Interviewer: What surface of the target does this binder cover?

Designer: The target is an iron-binding zinc finger CDGSH type domain-containing protein from Bacteroides. The binder, a 92-residue miniprotein, covers two exposed strand edges, the hydrophobic side chains around them and the neighbouring loops. Every structure and effect on binding here is computed, not measured.

Interviewer: The target sequence is: METEENMVAITATPNGPFIVEGNFKLIDREGKTEVRKGRIALCRCGRSYKQPFCDGTHRKIHYNDLSLK

The starting binder, our current lead, is: SRNFIDIDVLDDGRIVLTPSVDGRIERAAEFDADGRVVRSNPADADRYRELRARSRLRVEVPQVAPDLARVPELFRALARGRDVTLVFPNPQ

Predicted structure:
């Protein structure tokens, strides 16, 4: 489901990535900047092979976002 | 006025959300390498400079003030939530 045109949504998916959708800017370590209109999925489980982006690994490892230490 | 929510993904897998209001960093939310919230109190410029040096990717989300004052509570709820979405209007 697309966000409304003038909105940005940040979603914690259950046991999965943070989704950022809308208009935002990406800045890499060298300061290179990209203006983005779209959707990205940021790894939350810490184990994606495509860091910093989600690649589905959270499902393979049965990541549980409610486990606290 | 320059208001943002920055999401920094660090090289060690931690995620740090730092709302800024008029260029100043307000309270931040930090997530450990397993994506779980670490309690974070008041902003500390030296700490955030150190954390930002570890950033491999920053997602800069423009935001209309003044809702940023509540952002740490909202991000803590996001980290603990199931199917929780925070929605922000873009600046006009």
């Amino acid at each position: 489901m697309e966000t409304e045109e003038n909105m940005v949504a940040i979603t914690a998916t259950p046991n999965g990535p943070f989704i950022v959708e809308g208009n935002f800017k990406l800045i890499d370590r060298e300061g290179k900047t990209e203006v983005r209109k779209g959707r990205i999925a940021l790894c939350r489980c810490g184990r994606s092979y495509k860091q910093p982006f989600c690649d589905g690994t959270h499902r393979k490892i049965h990541y549980n976002d409610l486990s606290l230490k | 006025s320059r208001n943002f929510i920055d999401i920094d993904v660090l090289d060690d897998g931690r995620i740090v959300l730092t709302p800024s209001v008029d260029g100043r960093i307000e309270r931040a939310a930090e997530f450990d390498a397993d994506g779980r919230v670490v309690r974070s109190n008041p902003a500390d410029a030296d700490r955030y400079r150190e954390l930002r040096a570890r950033s491999r990717l920053r997602v800069e989300v423009p935001q209309v003030a003044p809702d940023l004052a509540r952002v740490p509570e909202l991000f803590r709820a996001l980290a603990r939530g199931r199917d929780v979405t925070l929605v922000f209007p873009n600046p006009q």

Does mutating the binder with R56K+L57M+E60P compromise binding?

Designer: Yes, predicted binding falls sharply. In the lead's fifth strand, Arg56 and Leu57 rest against target Pro52, while Glu60 makes a backbone hydrogen bond and a salt bridge with target Lys25. The variant cannot be placed reliably. Proline lacks an amide hydrogen and may disrupt strand pairing, though its effect isn't isolated.

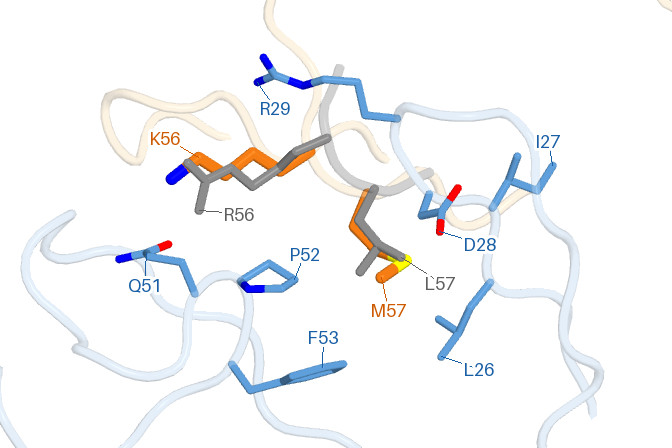
L57M and R56K near target Leu26, Arg29, Pro52 and Phe53, with old side chains gray, new ones orange and target residues blue. Only one of the repeated predictions is pictured each time, with dashes for its possible hydrogen bonds; only those that persist from model to model count as bonds in the text.

Interviewer: How's binding affected by I7L+D34Y?

Designer: It isn't, really, in the prediction, so the lead stays. Binder position 7 trades target Ile10 for Leu42. Binder Tyr34 gives up aspartate's salt bridge to target Arg47 and hydrogen bond to target Tyr63, and binder Gly35 loses its backbone bond to target Arg44. Those loop contacts seem dispensable here, unless the leucine compensates.

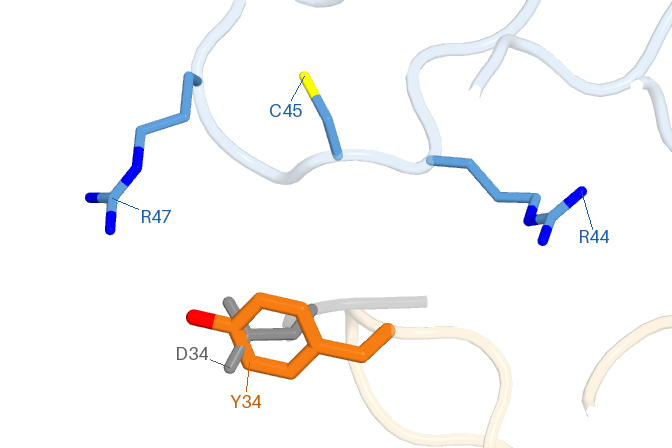
D34Y beside target Arg44, Cys45 and Arg47.

Interviewer: Is binding lower or higher after V59Q+L78F?

Designer: Much lower, as modelled, with no dependable complex. Binder Val59 normally nestles among target Phe24, Leu26 and Ile40, and Leu78, on the binder's second helix, covers target Ile10 and Phe18. Burying a polar amide could be costly, as could the larger ring.

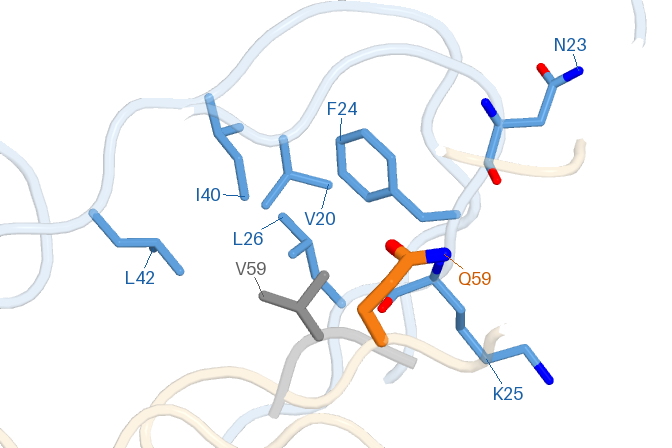
V59Q, laid onto the earlier design's pose, among target Phe24, Leu26 and Ile40.

Interviewer: What would you expect from A33I+R56W+V61W?

Designer: Far weaker binding, likely. In the lead, Ala33 grazes the target loop around Cys45, Arg56 meets target Pro52, and Val61 meets target Val8. All three replacements are bulky, so crowding is plausible, but the variant's placement is too uncertain to tell.

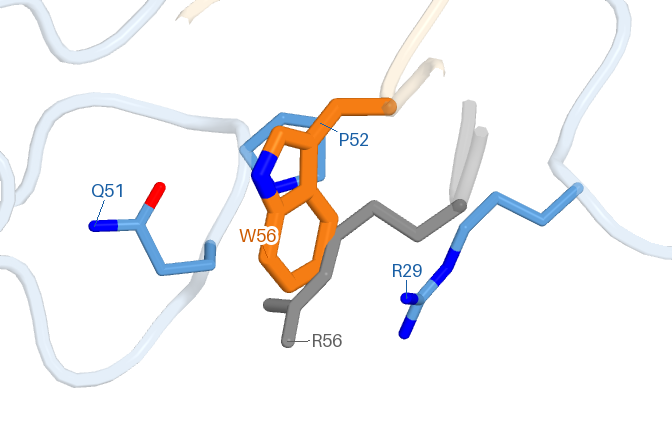
R56W near target Arg29, Gln51 and Pro52.

Interviewer: Does I7Y+N90T compromise binding relative to the current lead?

Designer: Yes, severely, according to the prediction. Binder Ile7 lies against target Ile10, and binder Asn90 pairs its backbone with target Asn6 just beyond the binder's sixth strand. No clear binding mode emerges afterward. Tyrosine may be too large, or branched threonine may distort the loop.

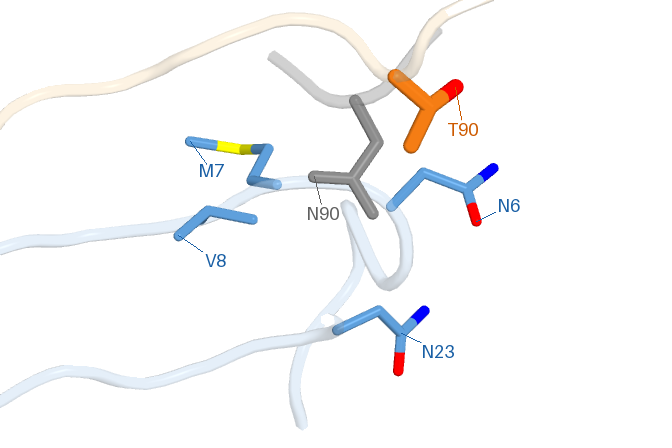
N90T near target Asn6, Met7, Val8 and Asn23.

Interviewer: How's binding affected by F31M+V59M+E60K?

Designer: Very negatively in the model, which finds no convincing fit. The binder gives up the Phe31 ring that meets target Phe18, and the compact valine at 59. Its Lys60 also puts a positive charge where glutamate pairs with target Lys25. Any of these could contribute.

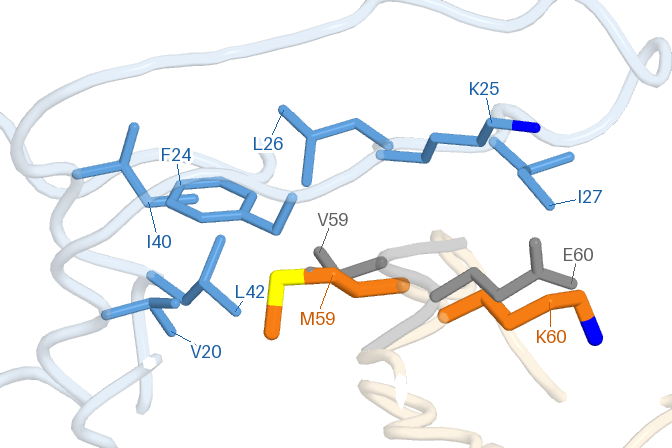
V59M and E60K beside target Phe24, Lys25, Leu26 and Ile27.

Interviewer: Is binding lower or higher after E26V+V38L+V59P?

Designer: Predicted binding is far lower, and the arrangement is unresolved. Binder Glu26 and Val38 have no lasting contact with the target, so suspicion falls on Pro59, which replaces a well-packed valine with a poor strand former.

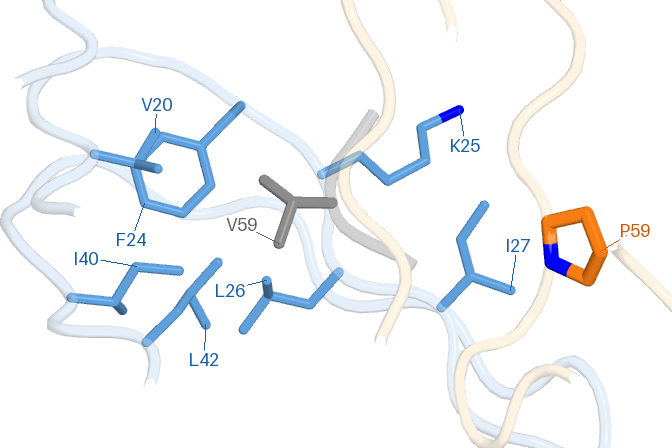
V59P, laid onto the earlier design's pose, near target Phe24, Leu26 and Ile40.

Interviewer: What would you expect with F31Y+R36Q+F88Q?

Designer: Expect weaker binding, likely. Binder Phe88 packs against target Ile10 and bonds to the backbone of target Val8, whereas glutamine only skims that strand. Binder Tyr31 loses hold of target Phe18, and binder Gln36 loses a faint contact with the target's tail. I infer that the lost hydrophobic packing matters.

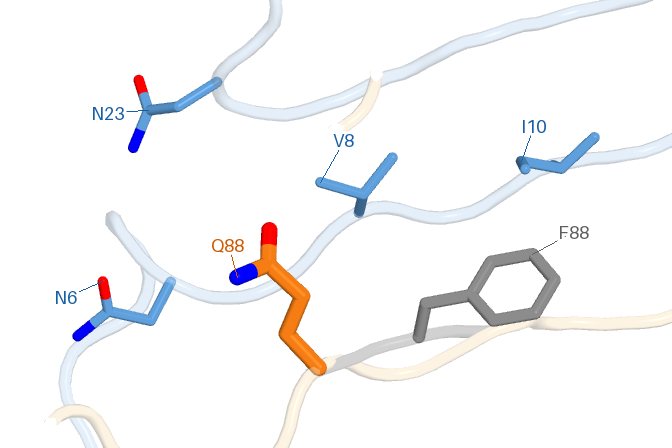
F88Q near target Asn6, Val8 and Ile10.

Interviewer: Does R54E+E60I+V84L compromise binding?

Designer: Yes, it's predicted to. Binder Ile60 keeps the backbone bond to target Lys25 but cannot form the salt bridge. Binder positions 54 and 84 interact much as before, while Phe31 parts from target Phe18. Losing the charge pair or that aromatic contact may explain the decline.

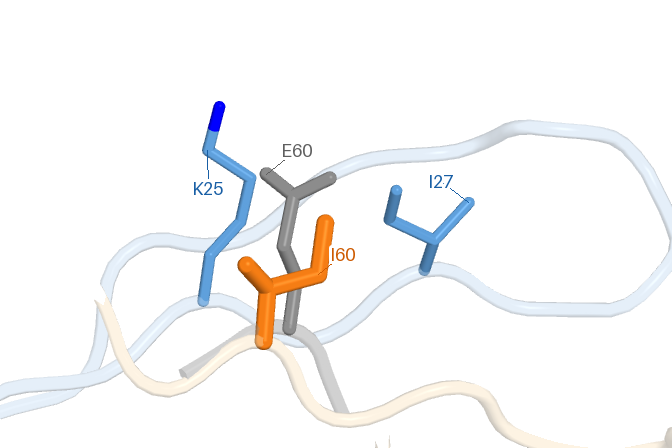
E60I beside target Lys25 and Ile27.

Interviewer: How's binding affected by R56Y+R58Y+F75V?

Designer: Negatively, by a wide computed margin, and no trustworthy complex results. The lead's Arg56 lies on target Pro52, and its Arg58 pairs with target Ile27. Rigid rings may fit worse than flexible arginines. Binder Phe75 makes no persistent target contact, so shrinking it might instead unsettle the binder's fold.

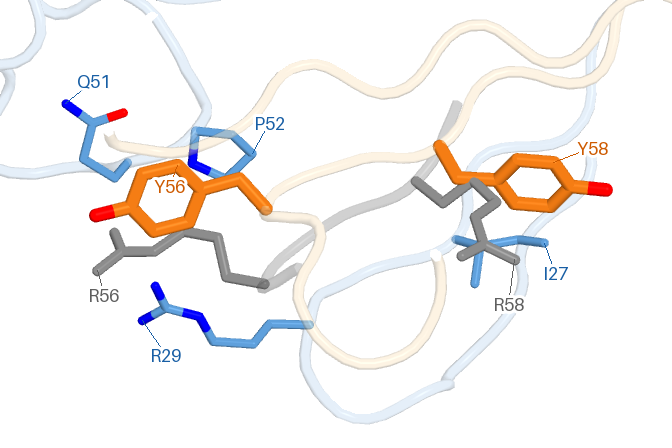
R56Y and R58Y near target Ile27, Arg29 and Pro52.

Interviewer: Is binding lower or higher after D11E+I15V+V84P?

Designer: Lower, the model says. Binder Glu11 keeps aspartate's charge but loses its salt bridge to target Arg29, suggesting that reach matters. Binder Val15 still touches target Phe18, while binder Pro84 lacks valine's backbone bond to target Ala12 in this variant. The step doesn't separate these effects.

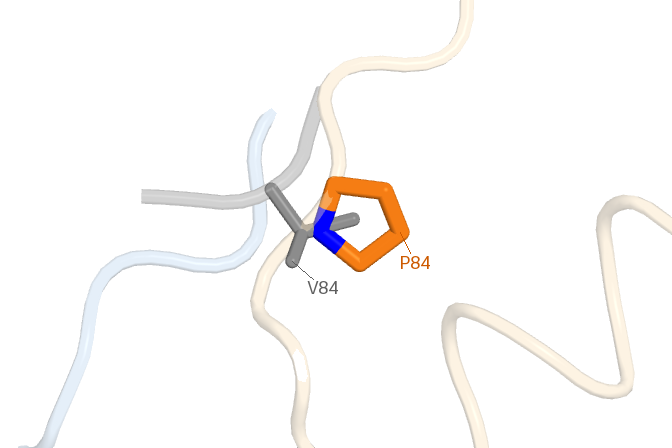
V84P, with no target residue close enough to be drawn.

Interviewer: What would you expect from R58M+R82Q+F88I?

Designer: Expect much weaker binding. In the lead, Arg58 lies across target Ile27, Arg82 brushes target Pro14, and Phe88 covers target Ile10. Isoleucine is hydrophobic too, but branches close to the backbone and may fit differently. With no reliable structure for the variant, the cause stays open.

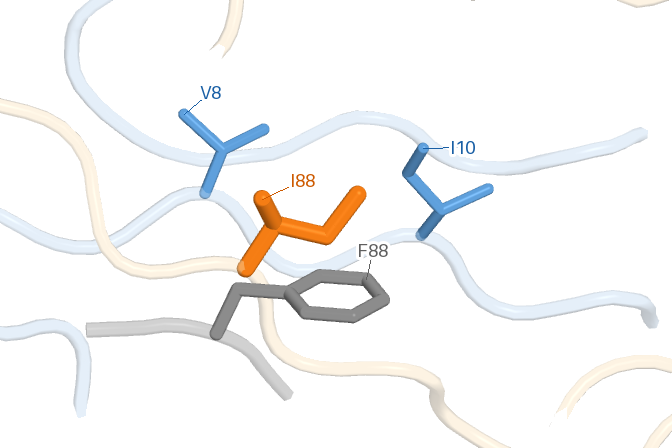
F88I beside target Val8 and Ile10.

Interviewer: Does R36V+L57M+E60Q compromise binding?

Designer: Yes, modelled binding weakens. Binder Met57 keeps target Leu26 and Pro52 but trades Phe53 for Asp28. Binder Gln60 keeps its backbone bond without the salt bridge, and the binder loop carrying Val36 loses bonds to target Arg44 and Tyr63. Neutralizing position 60 again accompanies a decline, hinting that its charge helps.

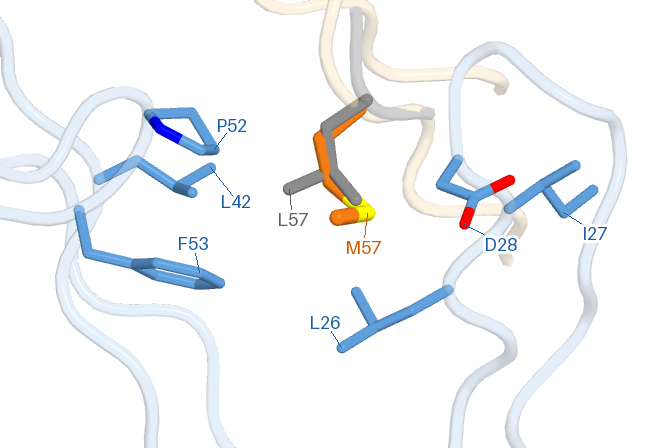
L57M among target Leu26, Asp28, Pro52 and Phe53.

Interviewer: How's binding affected by E26V+D83K?

Designer: Positively, in the prediction, and this becomes the current lead. Binder Lys83 loses aspartate's backbone bond to target Ala12 but lies against target Thr11 as well as Pro14. Elsewhere, binder Leu17, Gly35 and Arg36 gain contacts with target Phe18, Arg44 and Asp65, respectively. Lysine's long chain may suit this surface, though binder Val26, off the interface, could help indirectly.

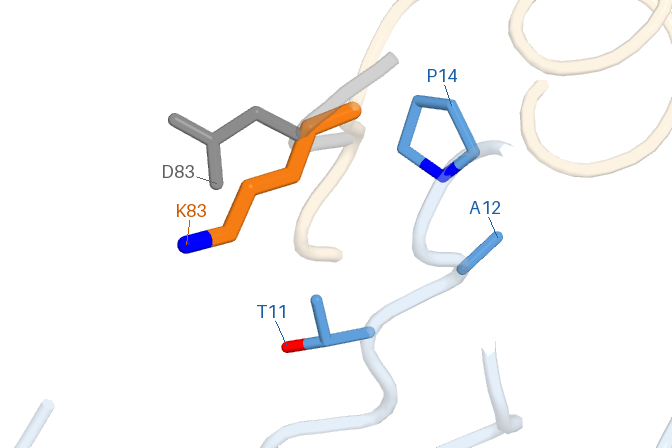
D83K beside target Thr11, Ala12 and Pro14.

Interviewer: Is binding lower or higher after adding L74F+F88M to that lead?

Designer: Lower, as computed, and the binder shifts on the target. Its Leu74 packs against target Phe18, whereas Phe74 merely grazes target Ile10. Binder position 88 switches its backbone bond from target Val8 to Asn6. The altered strand pairing may be the cost, and the lead stands.

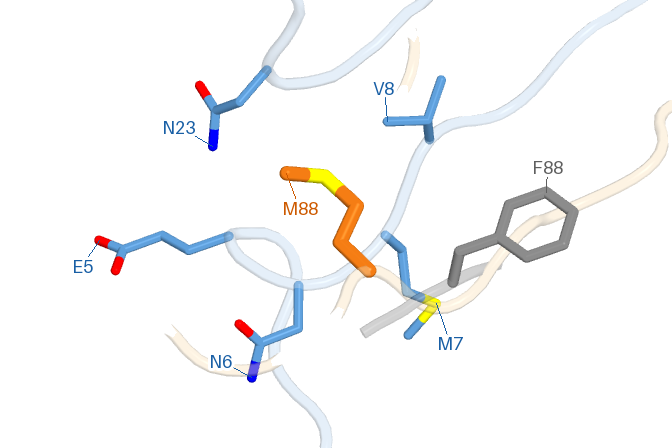
F88M near target Asn6, Val8 and Asn23, with the old binder laid onto the new pose.

Interviewer: What would you expect with V37F+L74F+V84P?

Designer: Expect stronger binding, probably, so all three carry forward. Binder Phe74 again leaves target Phe18, and binder Phe37 has no stable target partner. This time binder Pro84 keeps the backbone bond to target Ala12, and binder Phe88 gains packing against target Val8. Proline can accept a hydrogen bond and might stiffen the loop, but it also appears in a weaker variant. The contacts don't fully explain the gain.

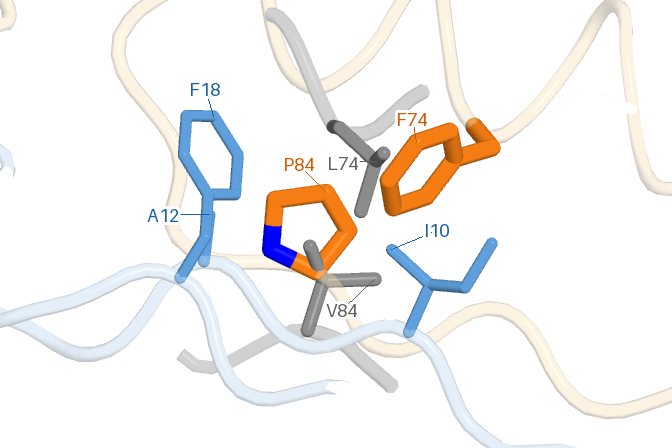
V84P and L74F near target Ile10, Ala12 and Phe18.

Interviewer: Does G35I+R58F+V61I compromise binding relative to the new lead?

Designer: Yes, the predicted loss is large. Binder Phe58 preserves the contacts with target Ile27, and binder Ile61 adds target Ile10. But replacing binder Gly35 removes its hydrogen bonds to target Arg44, and its neighbours let go of target Tyr63, Asn64 and Asp65. That loop may need glycine's small size and backbone freedom.

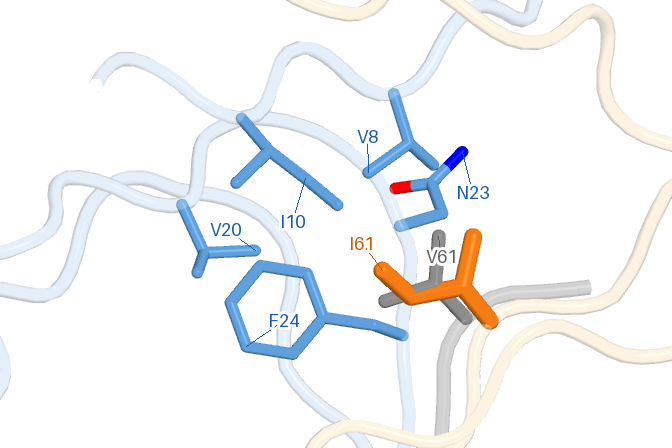
V61I near target Val8, Ile10 and Phe24.

Interviewer: How's binding affected by L57K+E60N+P89K?

Designer: Negatively, as modelled. Binder Lys89 gains a salt bridge to target Glu4, but binder Lys57 loses leucine's contact with target Phe53. Binder Asn60 retains only its backbone bond, without the charge pair to target Lys25 or packing against target Ile27. A new peripheral salt bridge apparently cannot repay those losses.

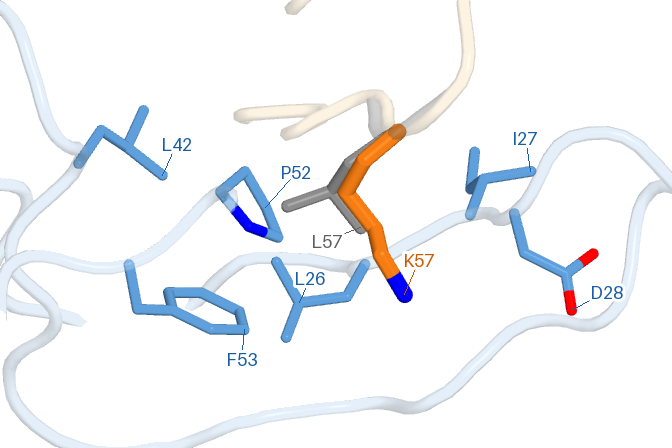
L57K near target Leu26, Pro52 and Phe53.

Interviewer: Is binding lower or higher after R27Y+V38L+F88M?

Designer: Higher, by prediction, making this the current lead. Binder Met88 keeps phenylalanine's backbone bond and packing with target Val8, unlike in the earlier shifted complex, and binder Val61 gains target Ile10. Binder positions 27 and 38 make no sustained target contact before or after, but may act through the fold, so methionine can't take sole credit.

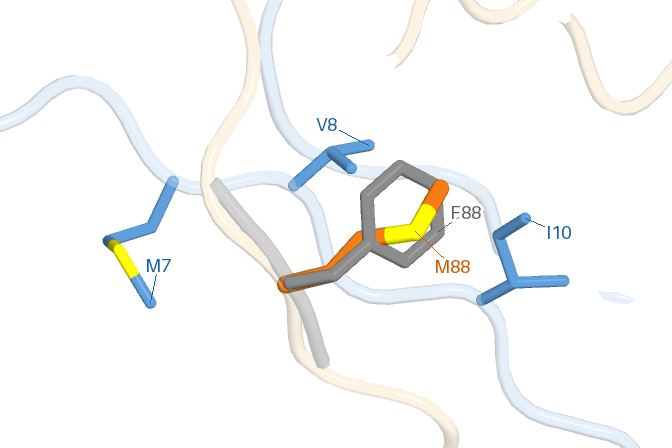
F88M beside target Met7, Val8 and Ile10.

Interviewer: Which design is best overall?

Designer: That one, with predicted binding far better than at the start. It carries E26V+R27Y+V37F+V38L+L74F+D83K+V84P+F88M.

Its sequence is: SRNFIDIDVLDDGRIVLTPSVDGRIVYAAEFDADGRFLRSNPADADRYRELRARSRLRVEVPQVAPDLARVPEFFRALARGRKPTLVMPNPQ

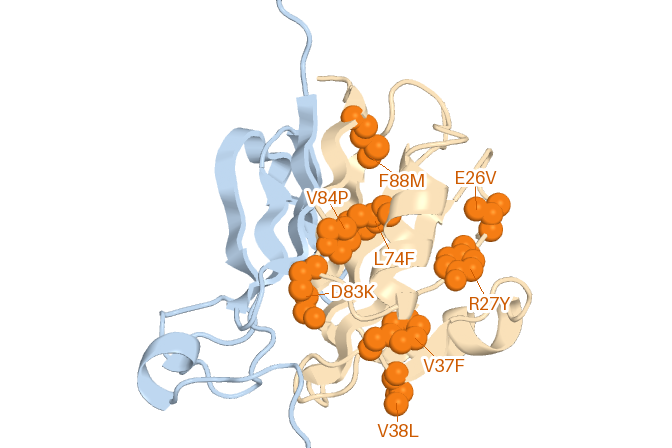
The whole final complex, with the target pale blue, the binder pale orange and side chains that differ from the start as orange spheres.

Interviewer: What does this target want from a binder?

Designer: The predictions favor backbone pairing along both strand edges. Binder Arg58 and Glu60 pair with target Ile27 and Lys25, while binder Pro84, Leu86, Met88 and Asn90 pair with target Ala12, Ile10, Val8 and Asn6.

They also favor hydrophobic side chains of fitting size. Binder Leu57 covers target Pro52 and Phe53, compact Val59 sits against target Phe24 and Leu26, and Val61 meets target Val8 and Ile10. Binder Ile15, Leu17 and Phe31 gather around target Phe18. At binder position 88, phenylalanine or methionine can serve, depending on the accompanying mutations.

Around that core, the favored binder keeps Asp11 opposite target Arg29 and Gly35 against target Arg44, and its Lys83 ends up in a salt bridge with target Asp65. Glutamate remains preferred at binder position 60, although its salt bridge is absent from the final model.

Above all, the predictions discourage disturbing binder positions 56 to 61, since every variant altered there fares worse, whether it brings proline, bulky rings or polar groups at hydrophobic sites. They also argue against a large side chain at binder position 35. Because the mutations come in groups, each of these preferences is an inference.